Biochemist: The target is protein IscX from Pseudomonadota.

Target sequence: MQKNSEINWIDIYQIVDLLIQLHSNENPKTISFVKLRELIVNLPNFKGDKNRCNEKILESIQMTWIDEIS

Starting minibinder: SEGAAIRFLREVRRRPRGREFLLRILRRWHENMRRTPAVEFLGRAVALLENGRFEELLAAFRETERENPDYIAAIHHIIKKRYAKLEAAAQ

Computed backbone of the complex, before any changes:
């Protein structure tokens, strides 16, 4: 079993994996960045500084999420 | 200094069907990202590649990587993954 390590903003694949597992009812093509940020900061083991979120990181997570479920 | 994404694009360009596969990936991805902020970067990438402006495409990737390295890393990962699938299917 993989260790439950801390997740930060740059851990894009771990974030996407959890979004798929926990929020499969959300449509990543249409989700607002406000909602996306809220989902991420509330993930288990997420320890990223909430003030360090930027739009390009959210775009990276969104495009990766879309790609993983396509 | 040349990052992994730029090296990958140069390598793909040299392959027999590299431009064809890259265009197919970028066009489909651009359509799939229509309602997202990424549509602008992908649309620009498609236009540059369609018009044979490969060095300008590389310059756009370099500039974007300098400002946002995680963004280009994500793009590189997706392109690389989809390219491998197209290449495998063509065998």
């Amino acid at each position: 079993m993989q260790k439950n390590s801390e997740i930060n903003w740059i851990d894009i694949y771990q974030i996407v994996d959890l979004l798929i597992q926990l929020h499969s009812n959300e449509n990543p093509k249409t989700i607002s960045f406000v909602k996306l940020r809220e989902l991420i900061v509330n993930l288990p083991n997420f320890k990223g500084d909430k003030n360090r979120c930027n739009e390009k990181i959210l775009e990276s997570i969104q495009m990766t999420w879309i790609d993983e479920i396509s | 200094s040349e990052g992994a994404a730029i090296r990958f694009l140069r390598e793909v360009r040299r392959r027999p069907r590299g431009r064809e596969f890259l265009l197919r990936i970028l066009r489909r991805w651009h359509e799939n990202m229509r309602r997202t902020p990424a549509v602008e970067f992908l649309g620009r990438a498609v236009a540059l590649l369609e018009n044979g402006r490969f060095e300008e495409l590389l310059a756009a990737f370099r500039e974007t990587e300098r400002e946002n390295p995680d963004y280009i890393a994500a793009i590189h990962h997706i392109i690389k993954k989809r390219y491998a699938k197209l290449e495998a299917a063509a065998q």

Structural biologist: All the structures and binding outcomes here are computed predictions, with no assay behind them.

Biochemist: What does the binder mutation N32->M do?

Structural biologist: It ranks better and becomes the working design. In helix 2, asparagine hydrogen-bonds to target K29, whereas methionine only grazes target K29, I66 and S70. A nonpolar side chain may suit this edge, though such light contacts hardly explain the gain.

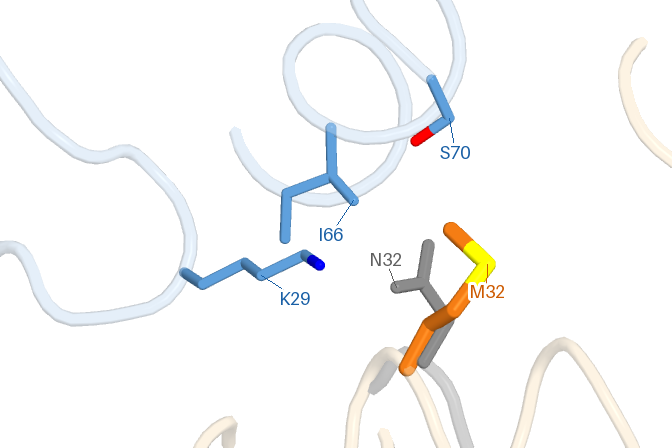
N32->M near target K29, I66 and S70, with the old side chain gray, the new one orange and target residues blue. Each close-up shows one of several predicted models, with close polar atoms joined by dashes; the text counts only contacts that most of the models share.

Biochemist: And D70->A, in helix 5?

Structural biologist: The modelled interface improves, so alanine is kept. Aspartate lies against target I10 and I57, while alanine brushes target I12, I57 and S60. A short, charged side chain is probably awkward beside those isoleucines.

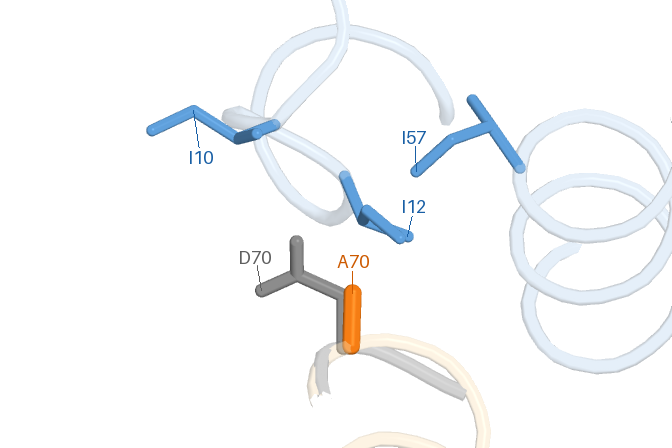
D70->A beside target I10, I12 and I57.

Biochemist: What about Y71->R, next door?

Structural biologist: It is predicted to be neutral, and tyrosine stays. Tyrosine rests against target K56, E59 and M63 and hydrogen-bonds to E59. Arginine still reaches M63 and forms a salt bridge with E59. New hydrogen bonds link binder N68 to target E59 and the binder's E67 backbone to target K56, perhaps offsetting binder I78's lost contact with target M63.

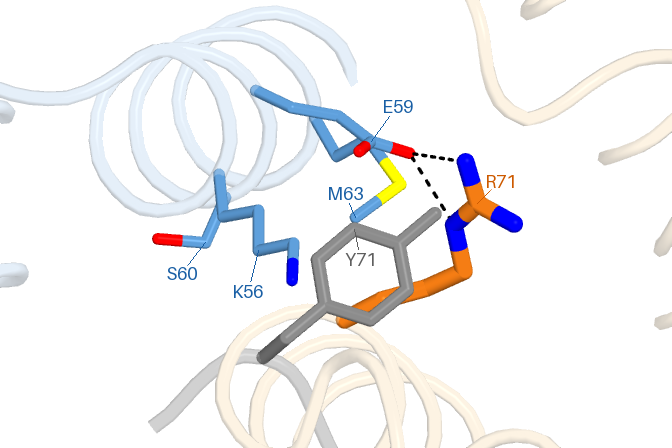
Y71->R with target K56, E59, S60 and M63.

Biochemist: How does Y71->P fare?

Structural biologist: It ranks far worse. Where tyrosine meets three target residues, the proline design has no reliable placement at all. Proline lacks both that reach and a backbone NH, so it may distort helix 5.

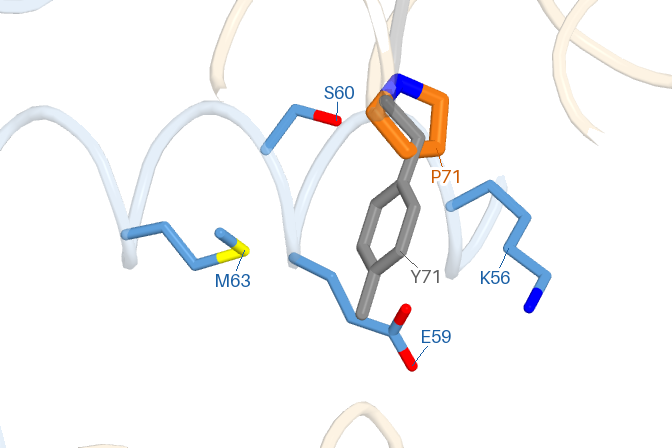
Y71->P with target K56, E59, S60 and M63.

Biochemist: What happens with M33->H, in helix 2?

Structural biologist: The calculation disfavors it. Methionine contacts target M63 and I66, but histidine retains only M63, and binder H77 loses a hydrogen bond to target Y13. A rigid, polar ring likely fits this hydrophobic patch less well.

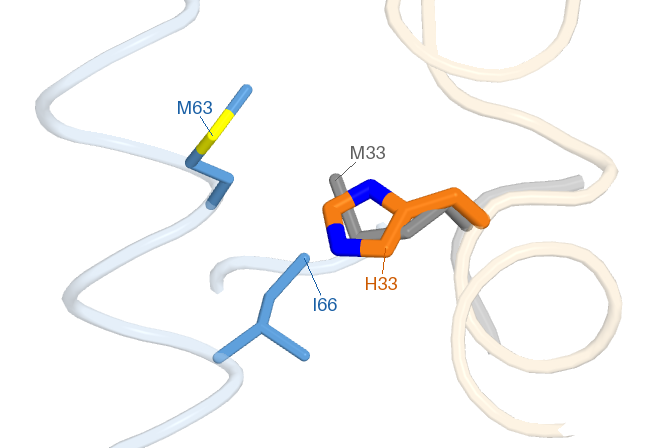
M33->H beside target M63 and I66.

Biochemist: And R35->V, in the following loop?

Structural biologist: That design comes out far behind in the prediction. Arginine skims target K29 and T30, and valine only K29, too small a difference to explain the drop. Valine branches close to the backbone, which might strain the loop.

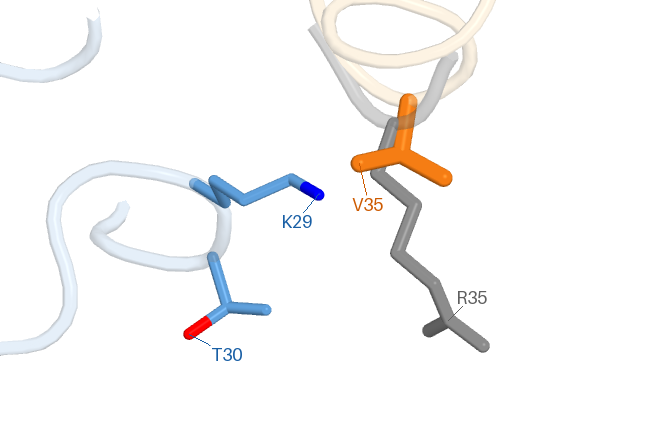
R35->V near target K29 and T30.

Biochemist: Back in helix 5, what does A70->E do?

Structural biologist: It ranks about the same, so alanine remains. Glutamate replaces alanine's light touches with packing against target I10 and I57. Charge alone therefore seems not to be aspartate's problem; the longer glutamate may offer the isoleucines more hydrocarbon while holding its carboxylate clear.

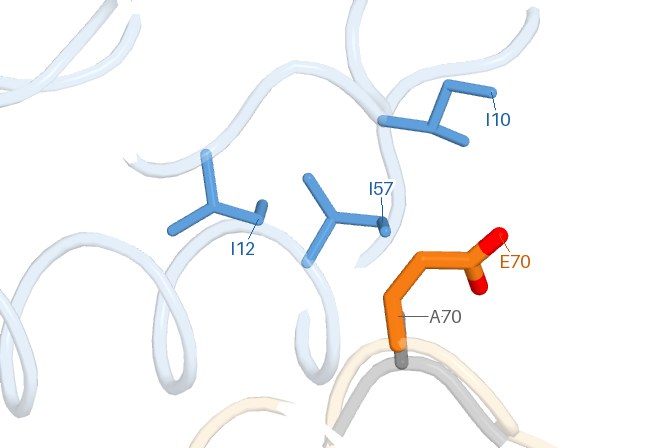
A70->E beside target I10, I12 and I57.

Biochemist: How about R82->H, farther along that helix?

Structural biologist: The modelled interface deteriorates. The salt bridge to target D67 becomes a hydrogen bond, and binder K81 loses its bridge to target E68. Binder W29 and M33 gain packing, but apparently too little to make up for a shorter, mostly uncharged side chain facing an acidic patch.

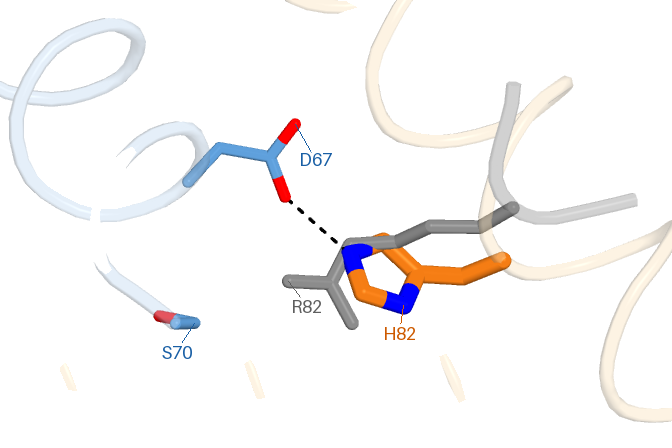
R82->H with target D67 and S70.

Biochemist: What is the outcome for Y71->N?

Structural biologist: It is predicted to be strongly deleterious, and no trustworthy bound arrangement emerges. Asparagine can hydrogen-bond, but is probably too short to span target E59 and M63 as tyrosine and arginine do.

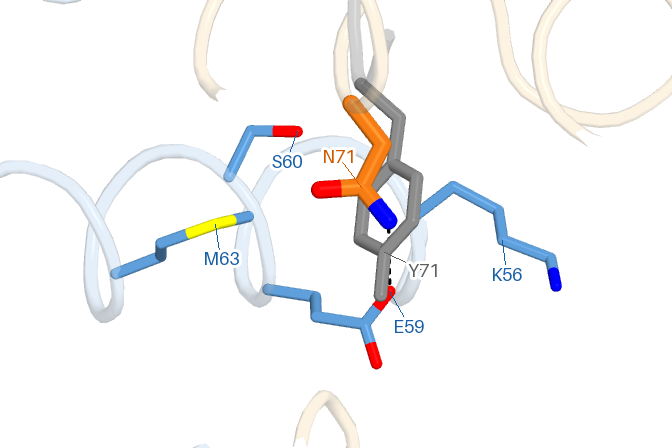
Y71->N with target K56, E59, S60 and M63.

Biochemist: And R35->K, in the loop?

Structural biologist: It comes out level in the prediction, and arginine stays. Lysine grazes target K29 and gives up T30, just as valine does, so losing that touch is unlikely to explain valine's result.

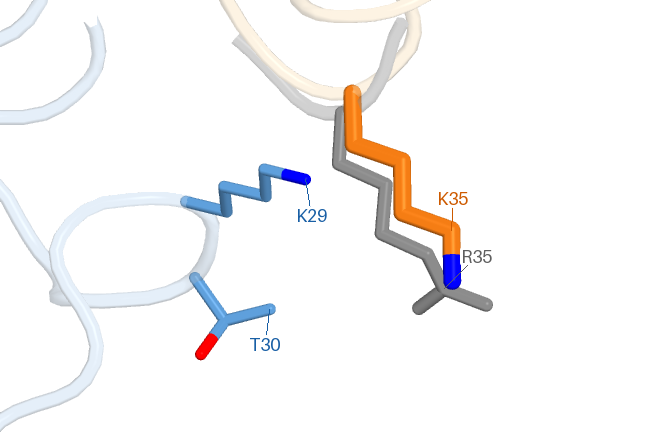
R35->K near target K29 and T30.

Biochemist: What does A74->G do in helix 5?

Structural biologist: The calculation strongly disfavors it. Alanine's methyl group sits against target S60, whereas glycine makes only glancing contact with target Y13 and S60. Removing the methyl probably leaves a gap and also loosens the helix.

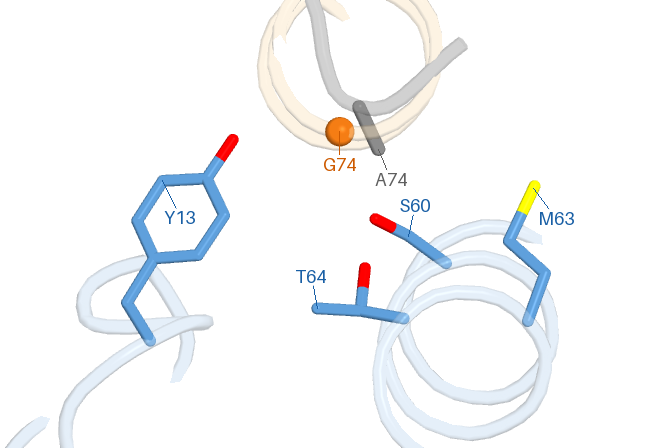
A74->G with target Y13, S60, M63 and T64.

Biochemist: How does N68->L compare?

Structural biologist: It ranks much worse. Asparagine, in the loop before helix 5, leans on target K56; with leucine, the binder's position becomes uncertain. A polar amide may suit the loop's shape or its charged surroundings, but there are no dependable new contacts to judge by.

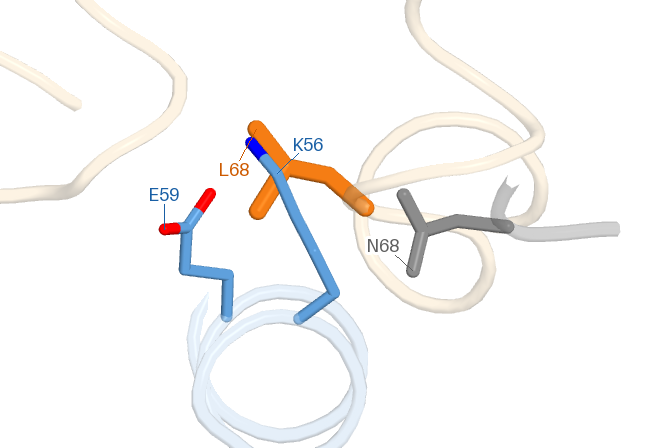
N68->L laid onto the earlier design's pose, with target K56 and E59.

Biochemist: And K81->Y, in helix 5?

Structural biologist: This design falls far behind in the prediction. Lysine forms salt bridges with target D67 and E68, while the tyrosine design cannot be placed with confidence. A bulky, neutral ring presumably cannot replace that charge pairing.

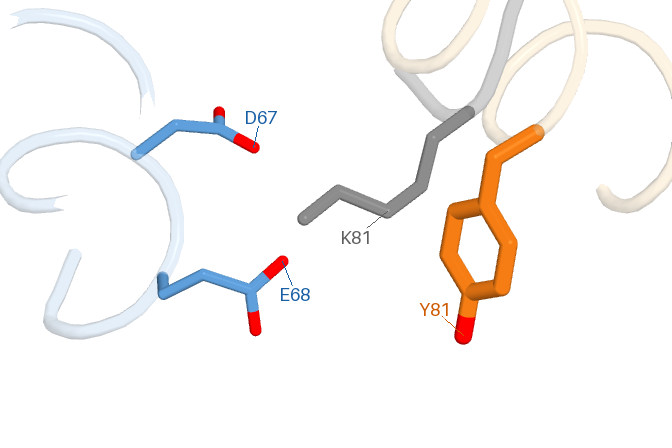
K81->Y laid onto the earlier design's pose, with target D67 and E68.

Biochemist: What about its neighbor, R82->N?

Structural biologist: The modelled interface deteriorates sharply. As with histidine, a hydrogen bond replaces the salt bridge to target D67, and binder K81 loses its bridge to target E68. Binder T36 also leaves target Q62. Extra packing by binder W29 and M32 does not compensate, again suggesting a need for reach and positive charge.

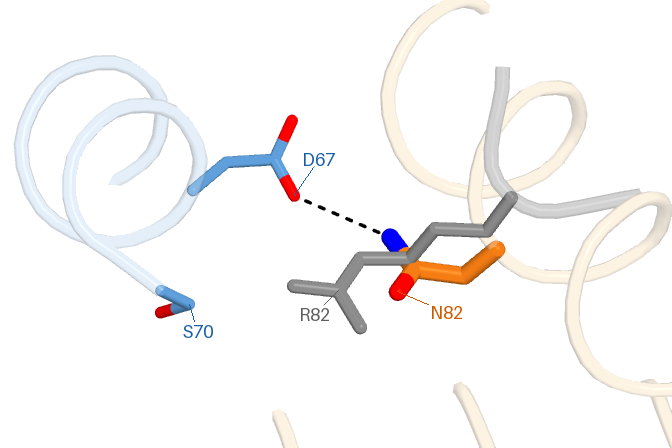
R82->N with target D67 and S70.

Biochemist: Where does R35->L land?

Structural biologist: It ranks alongside the working design, which keeps arginine. Both side chains lightly touch target K29 and T30. Positive charge thus looks dispensable here, and what arginine, lysine and leucine share is greater length than valine and no branch at the beta carbon.

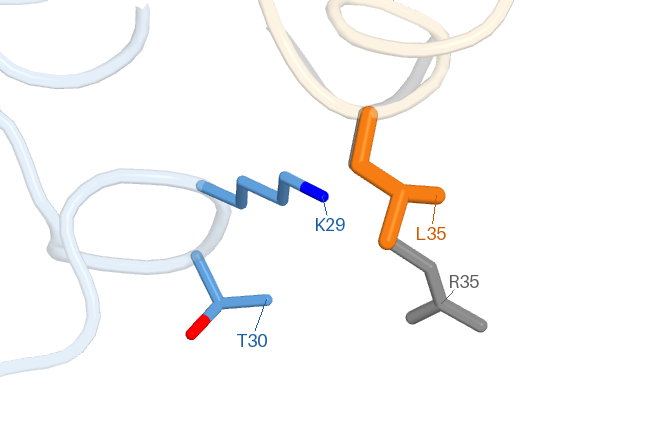
R35->L near target K29 and T30.

Biochemist: What happens with W29->M, in helix 2?

Structural biologist: It comes out ahead in the prediction and joins the working design. Tryptophan lies against target M63, whereas methionine has no persistent target contact. Elsewhere, binder A38 now meets target M63 and binder R35 settles against target T30, although binder H77 loses its hydrogen bond to target Y13. Removing the large ring may let nearby residues sit closer.

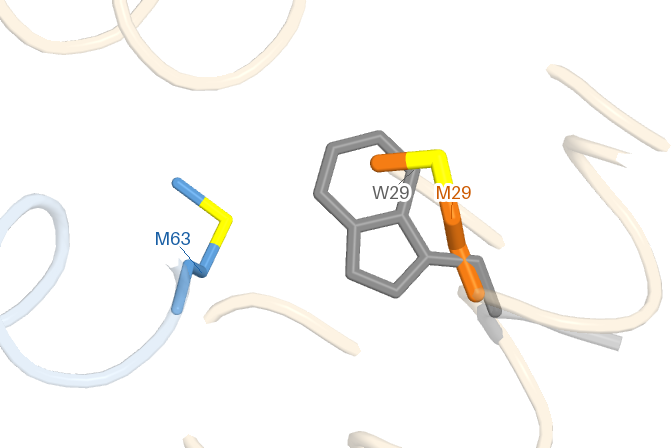
W29->M with target M63.

Biochemist: And I78->A, in helix 5?

Structural biologist: It is predicted to be highly deleterious. Isoleucine covers target M63 and D67, but alanine reaches only D67. Binder A38, Y71 and A74 also lose packing against target M63, K56 and S60, respectively, while binder K81 gains a hydrogen bond to the target's D67 backbone. Isoleucine's bulk seems to help seat the whole face.

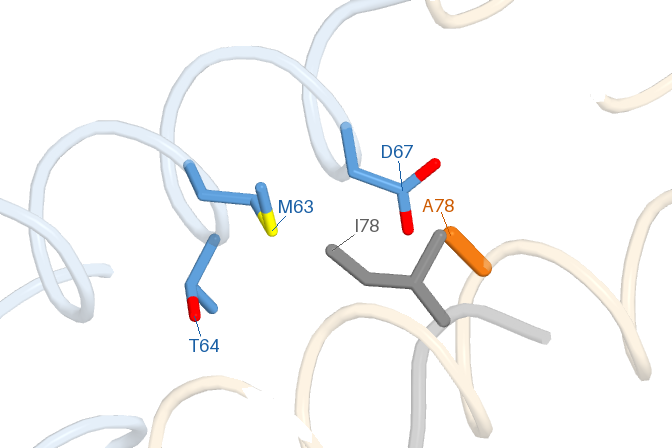
I78->A with target M63, T64 and D67.

Biochemist: How does I78->V fare?

Structural biologist: It ranks worse, so isoleucine stays. Valine keeps target D67, but both it and binder A38 lose target M63. The penalty is smaller than alanine's, consistent with a cost that grows as hydrophobic bulk shrinks.

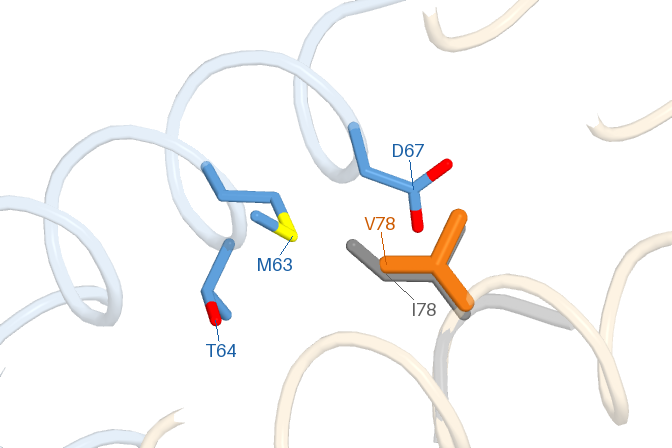
I78->V with target M63, T64 and D67.

Biochemist: Which design ranks best overall?

Structural biologist: The one carrying N32->M + D70->A + W29->M. It ranks far better than the start, and its interface is predicted with confidence.

Final sequence: SEGAAIRFLREVRRRPRGREFLLRILRRMHEMMRRTPAVEFLGRAVALLENGRFEELLAAFRETERENPAYIAAIHHIIKKRYAKLEAAAQ

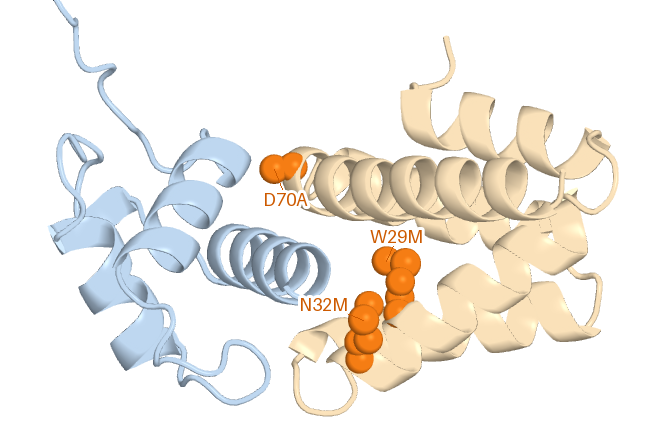
The final complex, with the target pale blue, the binder pale orange and side chains that differ from the start as orange spheres.

Biochemist: So what does this target want from a binder?

Structural biologist: The predictions favor a hydrophobic cluster around target M63, built from binder M33, A38, Y71, I75 and I78. Within it, they prefer methionine over histidine at 33 and isoleucine over smaller residues at 78. Position 71 calls for a long side chain, tyrosine or arginine, that also reaches target E59. Beside this cluster, they favor positive charges at binder 81 and 82 facing target D67 and E68, alanine at 74 against target S60, and asparagine at 68 by target K56. Binder T36, P37 and H77 add packing, though no mutation tests them.

At the binder's edges, the calculation favors methionine at 29 and 32, and alanine or glutamate over aspartate at 70. It argues against valine at 35, leucine at 68, proline or asparagine at 71, glycine at 74, and giving up either positive charge opposite the target's acidic patch.